Changing a minibinder against a DsrE family protein

The starting design is an 83-residue minibinder that rests two helices and their connecting loop against a DsrE family protein from Pseudonocardia.

Target: MSSDRPVRVVVQHDTIDRDAVRAVTNLLRALPGARVRLVLHGPAVLTSRADLTELDDLPPEAEVVACRTALRDRGIDPADLRPDVGTVPSGVAEVVQLQHDGWSYLRV

Starting design: SEEELSEEERRELERLLKRLFAKARELQERYEEAGLEPPPFWDPEEKRKMRRYIRLIRSGRASELSPSELEEFRRLALKVISQ

Predicted complex (target, then binder):
Amino acid sequence: MSSDRPVRVVVQHDTIDRDAVRAVTNLLRALPGARVRLVLHGPAVLTSRADLTELDDLPPEAEVVACRTALRDRGIDPADLRPDVGTVPSGVAEVVQLQHDGWSYLRV
Amino acid sequence: SEEELSEEERRELERLLKRLFAKARELQERYEEAGLEPPPFWDPEEKRKMRRYIRLIRSGRASELSPSELEEFRRLALKVISQ
């Protein structure tokens, strides 16, 4: 483990629930200082909407991105997303690219 | 219950929220076009607070926020909007 950079974890999640929040919370408790990026796919992109509550308790140091293909397929207006949620063109490509860049992978 | 915010104040908060959301998307698009990842708008504590403020304002519950929380919401929103 390199002392000059933190553990980096990409978390893939595709269901509408609070399981990703629980998993990221447990992960950061076990690995303090890890960099965590939550990538939302399929139905889970609904939780990126600012009026839904599933992500309210996500540790704020975790980064969140939603798959734009899934947002478009579901007719979700980008103006309705939480401002701190980013988007990527393809969630699967994001997960592959991050693993290529040396991130550890976790599916929840 | 007694109203703590005027209708004009409520409308101003809602307009500010719409500007914040629009600017956040604009910045994300600009950074993507440049091949860059946008930096976080807020540190983690600010992000936690803003999630709560935004939820309460969008749901018509802005009166549950104290005057200092409303001022903090305005400051943190304008920090993004001014970019």

The binder's first helix lies across target Pro83 and reaches target Arg68. Its loop adds Trp42 beside that proline, and its second helix faces target Asp56, Pro60 and Asp84. Every structure and every change in binding described here is predicted, not measured. Each variant is made from the running best, initially the starting design, and compared with it.

1. Problem: In the binder's first helix, Arg25 lies against target Pro78 and hydrogen-bonds to the backbone of target Arg82, Pro83 and Val85, while Glu32 pairs with target Arg68. In the second, Arg55 pairs with target Asp56. What do R25Y, E32Y and R55N do together? Solution: Predicted affinity decreases sharply. Tyr25 meets target Arg68, Pro78, Leu81 and Thr87, Tyr32 meets target Thr87 and Val88, and Asn55 hydrogen-bonds to target Asp56. These contacts may not repay the lost arginine bonds, but no single change can be blamed.

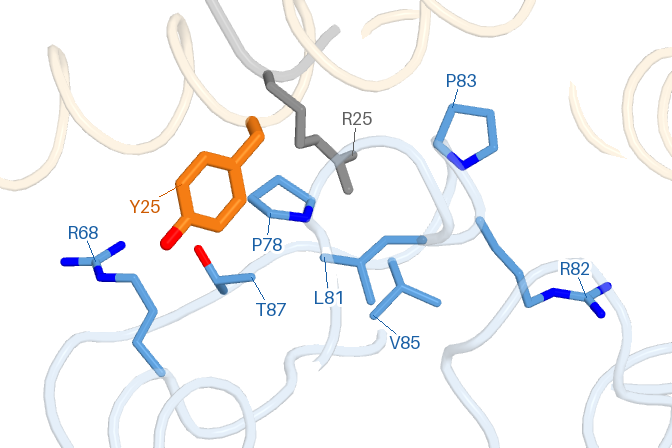
R25Y near target Arg68, Pro78 and Pro83, with the old side chain gray, the new one orange and target residues blue. Here and below, any dashes link polar atoms that lie close in one sampled model; the description keeps to bonds found in a majority of the models.

2. Problem: Binder Arg25 donates hydrogen bonds to the target backbone around Pro83. How does R25E fare alone? Solution: It is predicted to be strongly deleterious, and no reliable binding pose emerges. Glutamate probably fails because it can neither donate those bonds nor cover much nonpolar surface.

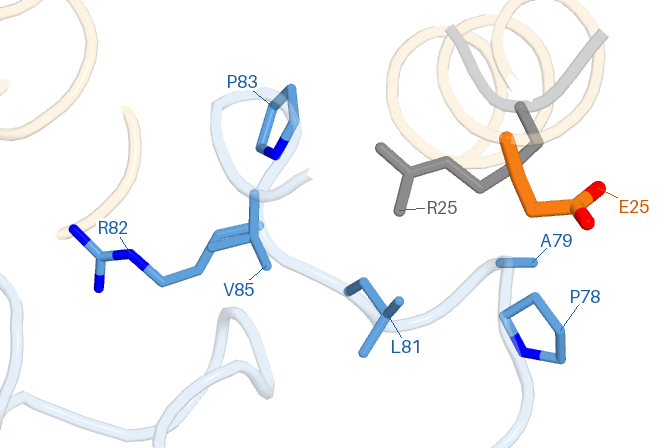
R25E near target Pro78, Arg82, Pro83 and Val85.

3. Problem: Binder Arg25 holds the target backbone, while second-helix Pro44 and Arg48 touch target Pro60, with Pro44 also reaching target Glu61. What follows from R25Y, P44A and R48K? Solution: Predicted affinity falls steeply, and the binder's placement becomes uncertain. Disturbing both helices may be too much, though the causes cannot be separated.

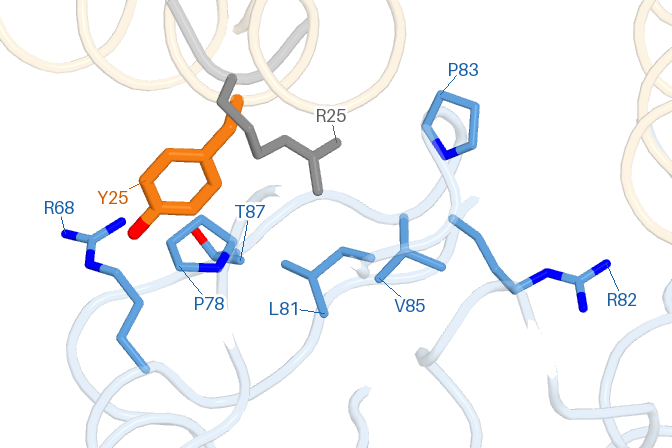
R25Y near target Arg68, Pro78, Leu81 and Thr87.

4. Problem: Binder Arg25 and its first-helix neighbor Gln28 both hydrogen-bond to the backbone of target Pro83, which the binder's loop residue Phe41 only grazes. What about R25S, Q28H and F41Y? Solution: The set is predicted to be highly deleterious. His28 keeps the bond and touches target Gly86, Tyr41 remains marginal, and Ser25 scarcely reaches target Pro78. Shortening residue 25 is a plausible cause.

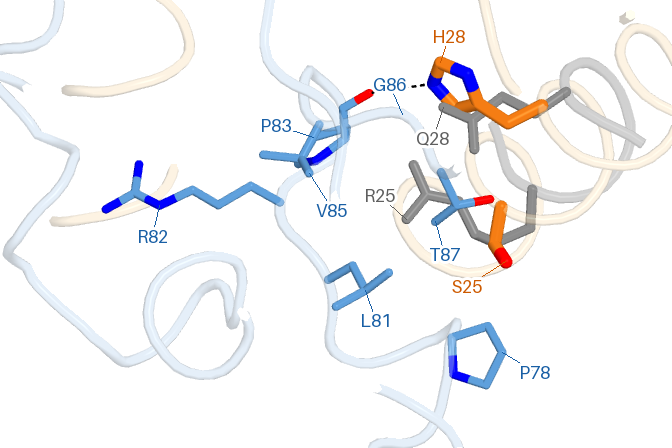
R25S and Q28H near target Pro78, Pro83 and Gly86.

5. Problem: Binder Gln28 bonds to target Pro83, Glu32 pairs with target Arg68, and Pro44 rests on target Pro60 and Glu61. How do Q28V, E32W and P44V fare? Solution: Predicted affinity decreases greatly, with no dependable pose. Valine cannot make glutamine's side-chain hydrogen bond and favors helices less, which may contribute.

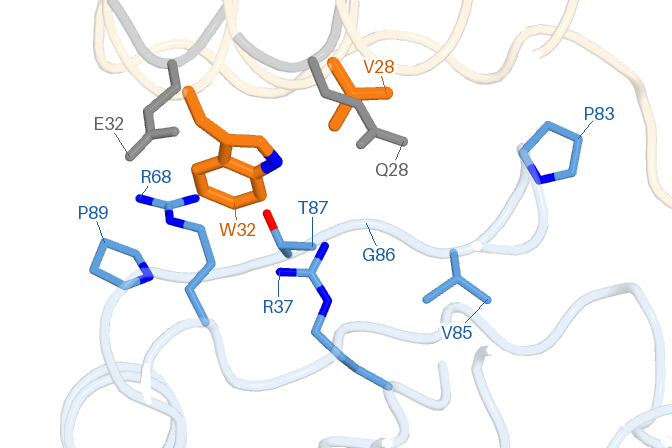
E32W and Q28V, overlaid on the earlier design's pose, near target Arg68, Pro83 and Thr87.

6. Problem: Binder Gln28 bonds to target Pro83, Arg48 touches target Pro60, and second-helix Arg58 contacts target Ala50 and Asp80. What comes of Q28S, R48Q and R58T? Solution: The variant is predicted to be strongly deleterious and has no settled placement. All the replacements are shorter and may fall short of their partners.

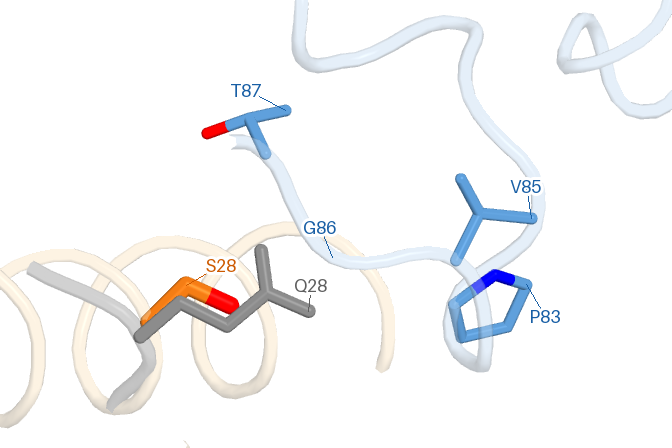
Q28S, overlaid on the earlier design's pose, near target Pro83, Val85 and Thr87.

7. Problem: Binder Leu20, in the first helix, touches target Pro83, Arg25 bonds to the backbone there, and Arg55 pairs with target Asp56. What do L20N, R25L and R55E do? Solution: Predicted affinity drops heavily, leaving the pose in doubt. Lost nonpolar contact, lost hydrogen bonds and an acid facing target Asp56 could each matter.

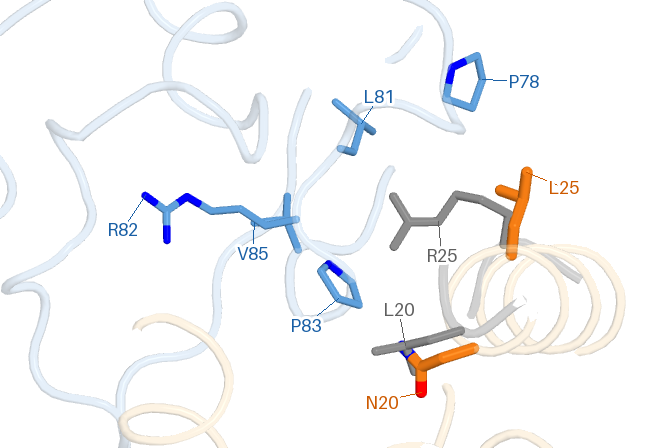
R25L and L20N, overlaid on the earlier design's pose, near target Pro78 and Pro83.

8. Problem: In the binder's first helix, Phe21 lies against target Ala50, Asp80 and Pro83, Arg25 holds the target backbone, and Glu32 pairs with target Arg68. What results from F21A, R25Y and E32Y? Solution: Predicted affinity increases greatly, and this variant becomes the running best. Ala21 sits against target Ala79 and Pro83. Tyr25 hydrogen-bonds to target Arg68 and lies against it and target Pro78, Leu81 and Thr87, while Tyr32 covers target Val88 and Pro89. Binder Lys18 gains a salt bridge to target Asp80. Variant 1 had both tyrosines, so a smaller residue 21 may let the helix settle, although that variant also differed at position 55.

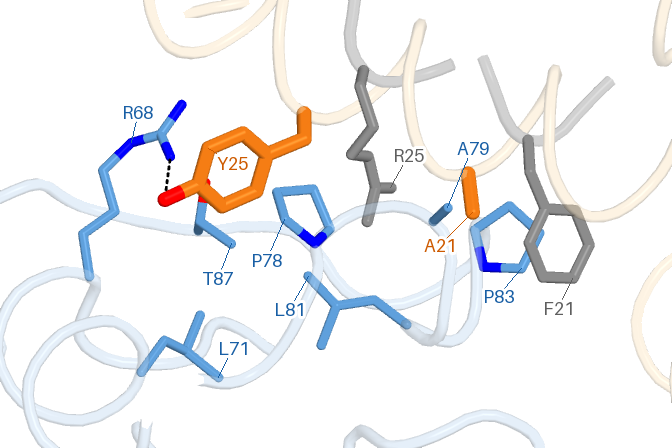
R25Y and F21A near target Arg68, Pro78, Ala79 and Pro83.

9. Problem: Binder Tyr25 hydrogen-bonds to target Arg68, first-helix Glu29 leans on that arginine, and Pro44 just brushes target Pro60. How do Y25F, E29L and P44A fare? Solution: Together they are predicted to be highly deleterious. Phe25 keeps the ring's packing without the hydrogen bonds, Leu29 touches target Arg68, and Ala44 touches target Pro60. Binder Leu17 and Ala21 leave target Pro83, suggesting a shifted helix, but the responsible change is unclear.

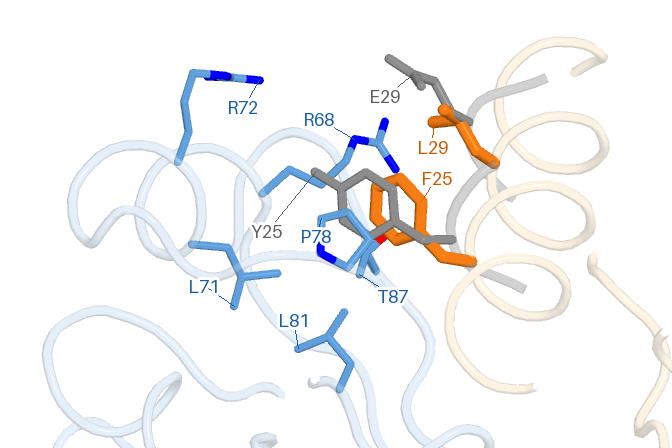
Y25F and E29L near target Arg68, Pro78 and Leu81.

10. Problem: Binder Gln28 now touches target Gly86 and hydrogen-bonds to the backbone and side chain of target Thr87, in a strand. What does Q28E do? Solution: It is predicted to be beneficial and joins the running best. Glu28 keeps the same contacts. Nearby, binder Glu29 pairs with target Arg68 and Tyr32 bonds to the backbone of target Thr87, while Tyr25 loses its side-chain bond to that arginine. A carboxylate may accept hydrogen bonds better here, though its own contacts do not explain the gain.

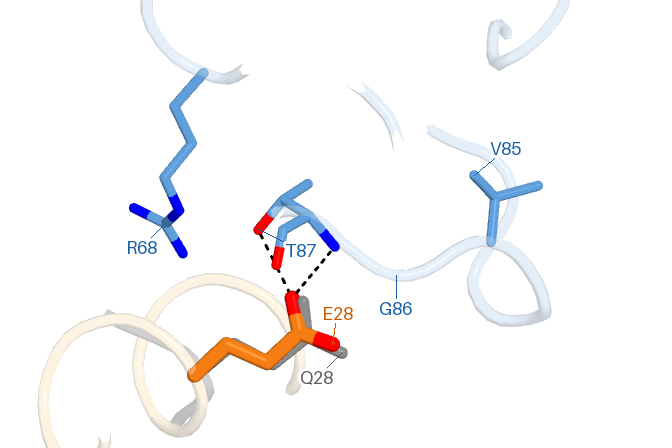
Q28E near target Arg68, Gly86 and Thr87.

11. Problem: Binder Arg55 by now makes only glancing contact with target Asp56. What happens with R55N alone? Solution: Predicted affinity increases, and the change is carried forward. Asn55 nestles against target Asp56 and hydrogen-bonds to its backbone and to target Arg82. A short amide that both donates and accepts bonds seems to suit this site of mixed charge. This also makes R55N a less likely culprit in variant 1.

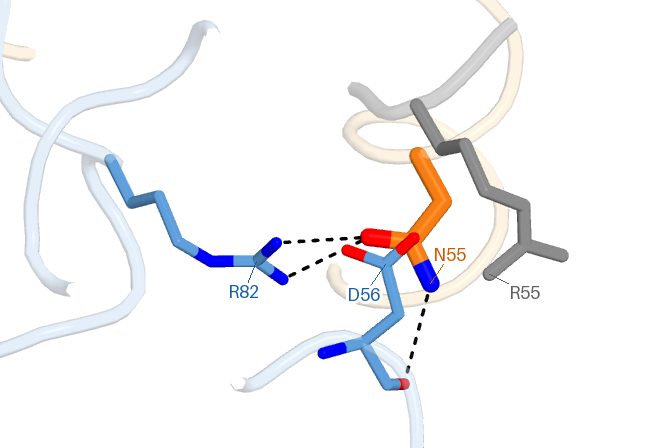
R55N near target Asp56 and Arg82.

12. Problem: Binder Arg58 bonds to the backbone of target Ala50 and Leu52 and pairs with target Asp56, but lies near the positive target Arg82. What is the effect of R58D? Solution: Predicted affinity decreases. Asp58 retains only contact with target Ala50. The hydrogen bonds and salt bridge apparently outweigh any repulsion between the arginines.

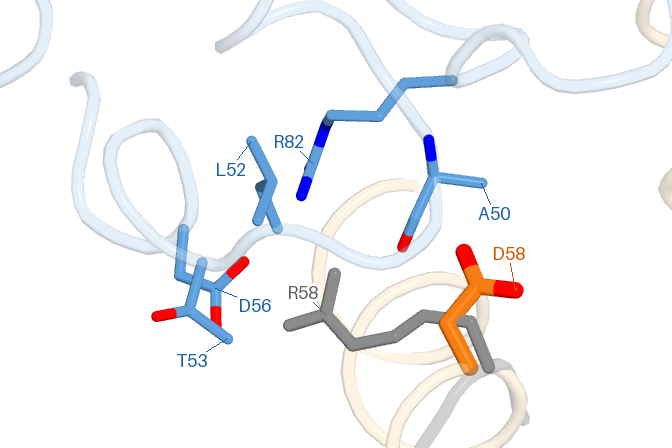
R58D near target Ala50, Leu52, Asp56 and Arg82.

13. Problem: Binder Asn55 links target Asp56 and Arg82 through hydrogen bonds. How does N55F fare? Solution: It is predicted to be strongly deleterious. Phe55 lies against target Thr53 and Asp56 without those bonds, and binder Arg51, Ile54 and Arg58 each lose contact as well. The ring probably displaces its neighbors.

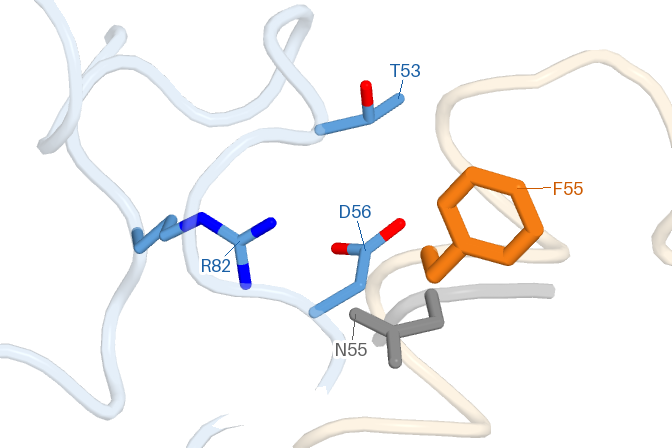
N55F near target Thr53, Asp56 and Arg82.

14. Problem: Binder Tyr25 lies against target Arg68, Pro78, Leu81 and Thr87, with a backbone hydrogen bond to the arginine. What does Y25F do alone? Solution: It is predicted to be neutral, and the running best keeps tyrosine. Phe25 preserves all these contacts, so the ring appears to matter more than the hydroxyl. That points toward the other changes in variant 9, although the background differed.

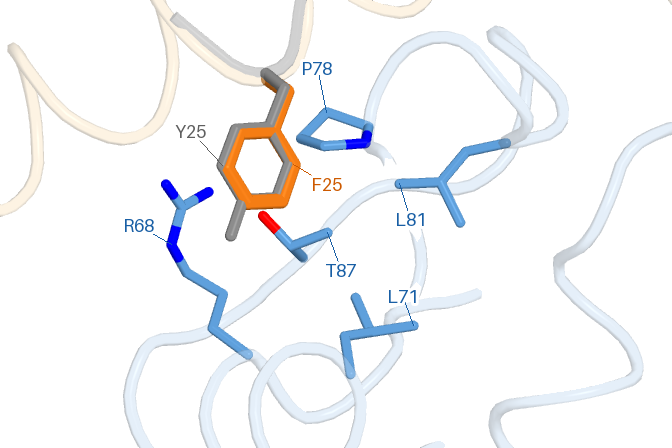
Y25F near target Arg68, Pro78, Leu81 and Thr87.

15. Problem: Binder Arg51, in the second helix, pairs with target Asp84 and bonds to the backbone of target Leu58 and Asp84. What follows from R51K? Solution: Predicted affinity is essentially unchanged, and arginine stays. Lys51 keeps the salt bridge, bonds to the backbone of target Leu55 instead, and touches target Leu58 and Pro60. Either long, positive side chain seems adequate.

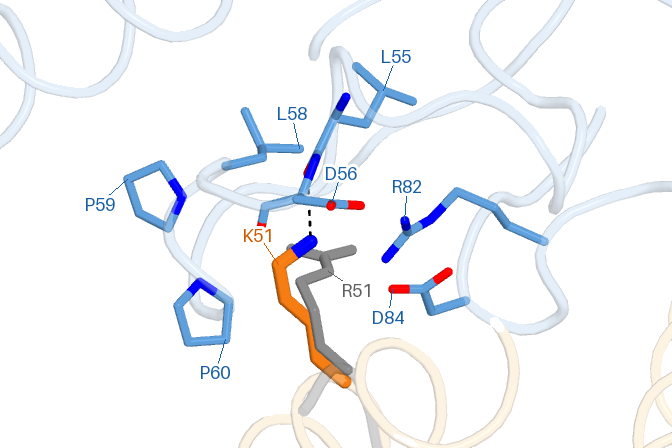
R51K near target Leu55, Leu58, Pro60 and Asp84.

16. Problem: Binder Ile54, in the second helix, rests on target Pro83 and Asp84. What about I54M? Solution: The change is predicted to be deleterious. Met54 contacts target Arg82 and Pro83, while binder Leu17 and Ala21 lose touch with that proline. The longer side chain may nudge the first helix away.

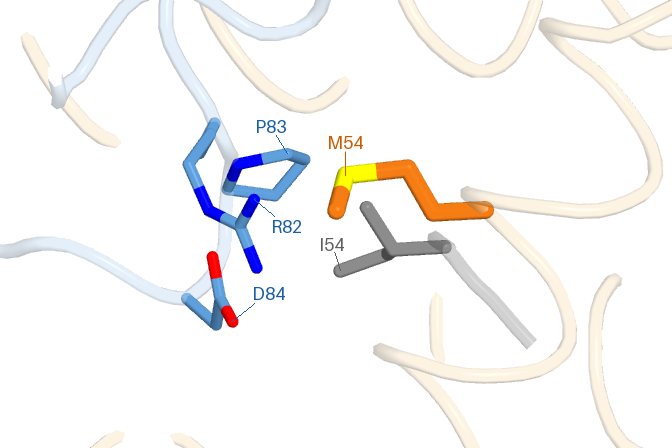
I54M near target Arg82, Pro83 and Asp84.

17. Problem: Trp42, in the binder's loop, lies against target Pro83 and Asp84. How does W42K fare? Solution: Predicted affinity decreases sharply. Lys42 finds no lasting partner, and binder Tyr25 and Tyr32 lose hydrogen bonds to the target. The broad ring likely both covers the proline and supports the first helix's position.

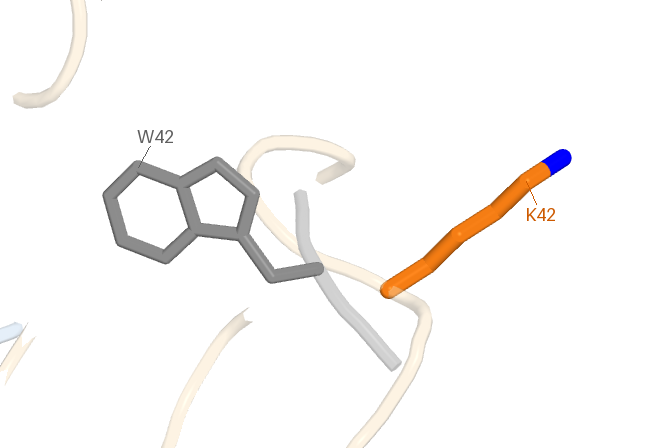
W42K, with the old binder overlaid on the new pose and no target residue close enough to draw.

18. Problem: Binder Asn55 hydrogen-bonds to target Asp56 and Arg82. What happens with N55Y, an aromatic residue bearing a hydroxyl? Solution: It is predicted to be highly deleterious. Tyr55 merely touches target Asp56, and neighboring binder residues lose contacts much as with phenylalanine. The site seems to need compactness as well as polarity.

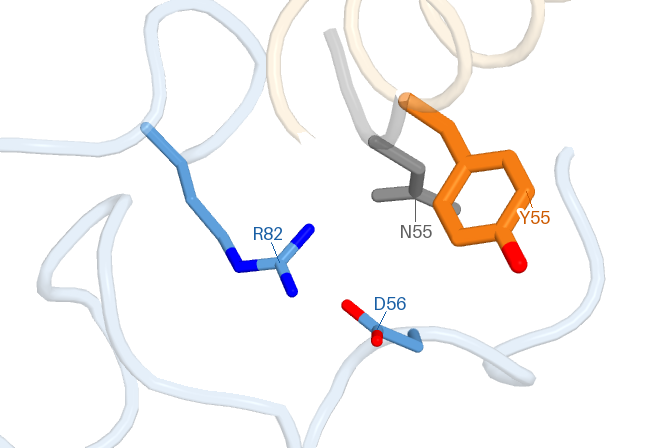
N55Y near target Asp56 and Arg82.

19. Problem: Binder Leu20 touches target Pro83, Tyr25 fills the patch around target Pro78 and Leu81, and Arg48 touches target Pro60. What do L20F, Y25E and R48P do? Solution: Predicted affinity falls steeply, and no trustworthy pose is found. Losing the ring at 25, crowding position 20 and placing proline within a helix are all possible causes.

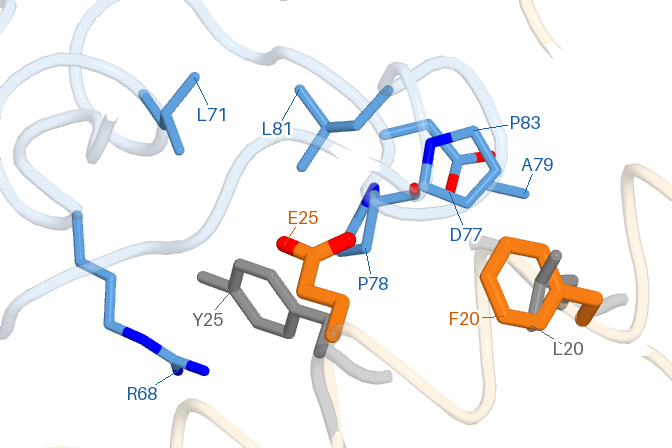
Y25E and L20F, overlaid on the earlier design's pose, near target Pro78, Leu81 and Pro83.

The best design overall is variant 11, carrying F21A, R25Y, Q28E, E32Y and R55N. Its predicted affinity is far higher than the starting design's, and its interface is modelled with confidence.

Final design: SEEELSEEERRELERLLKRLAAKAYELEERYYEAGLEPPPFWDPEEKRKMRRYINLIRSGRASELSPSELEEFRRLALKVISQ

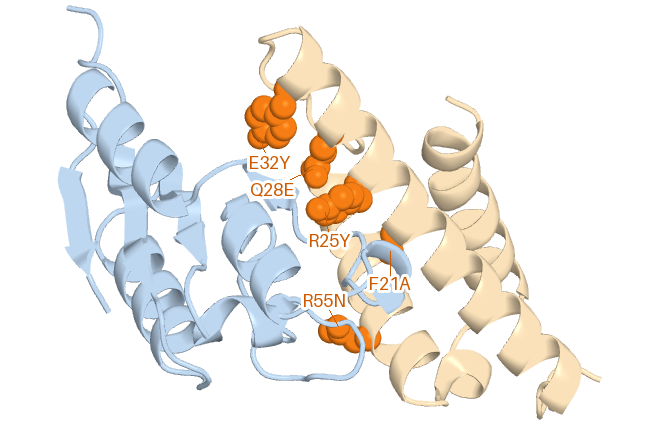
The final complex, with the target pale blue, the binder pale orange and side chains that differ from the start as orange spheres.

The predictions favor a binder that surrounds target Pro83 with nonpolar side chains, notably Trp42 and Ile54, supported by Leu17 and Leu20. Along the first helix they favor a small residue at 21, an aromatic ring at 25 against target Pro78 and Leu81, and tyrosine at 32 over target Val88 and Pro89, a combination whose gain cannot be divided among its parts. Glutamate is preferred to glutamine at 28, facing target Thr87.

Along the second helix, the predictions favor arginine or lysine at 51 for target Asp84, a compact asparagine at 55 between target Asp56 and Arg82, and arginine at 58 for target Asp56 and the nearby backbone. They disfavor an acid at binder position 25 or 58, an aromatic ring at 55, methionine at 54 and lysine in place of Trp42.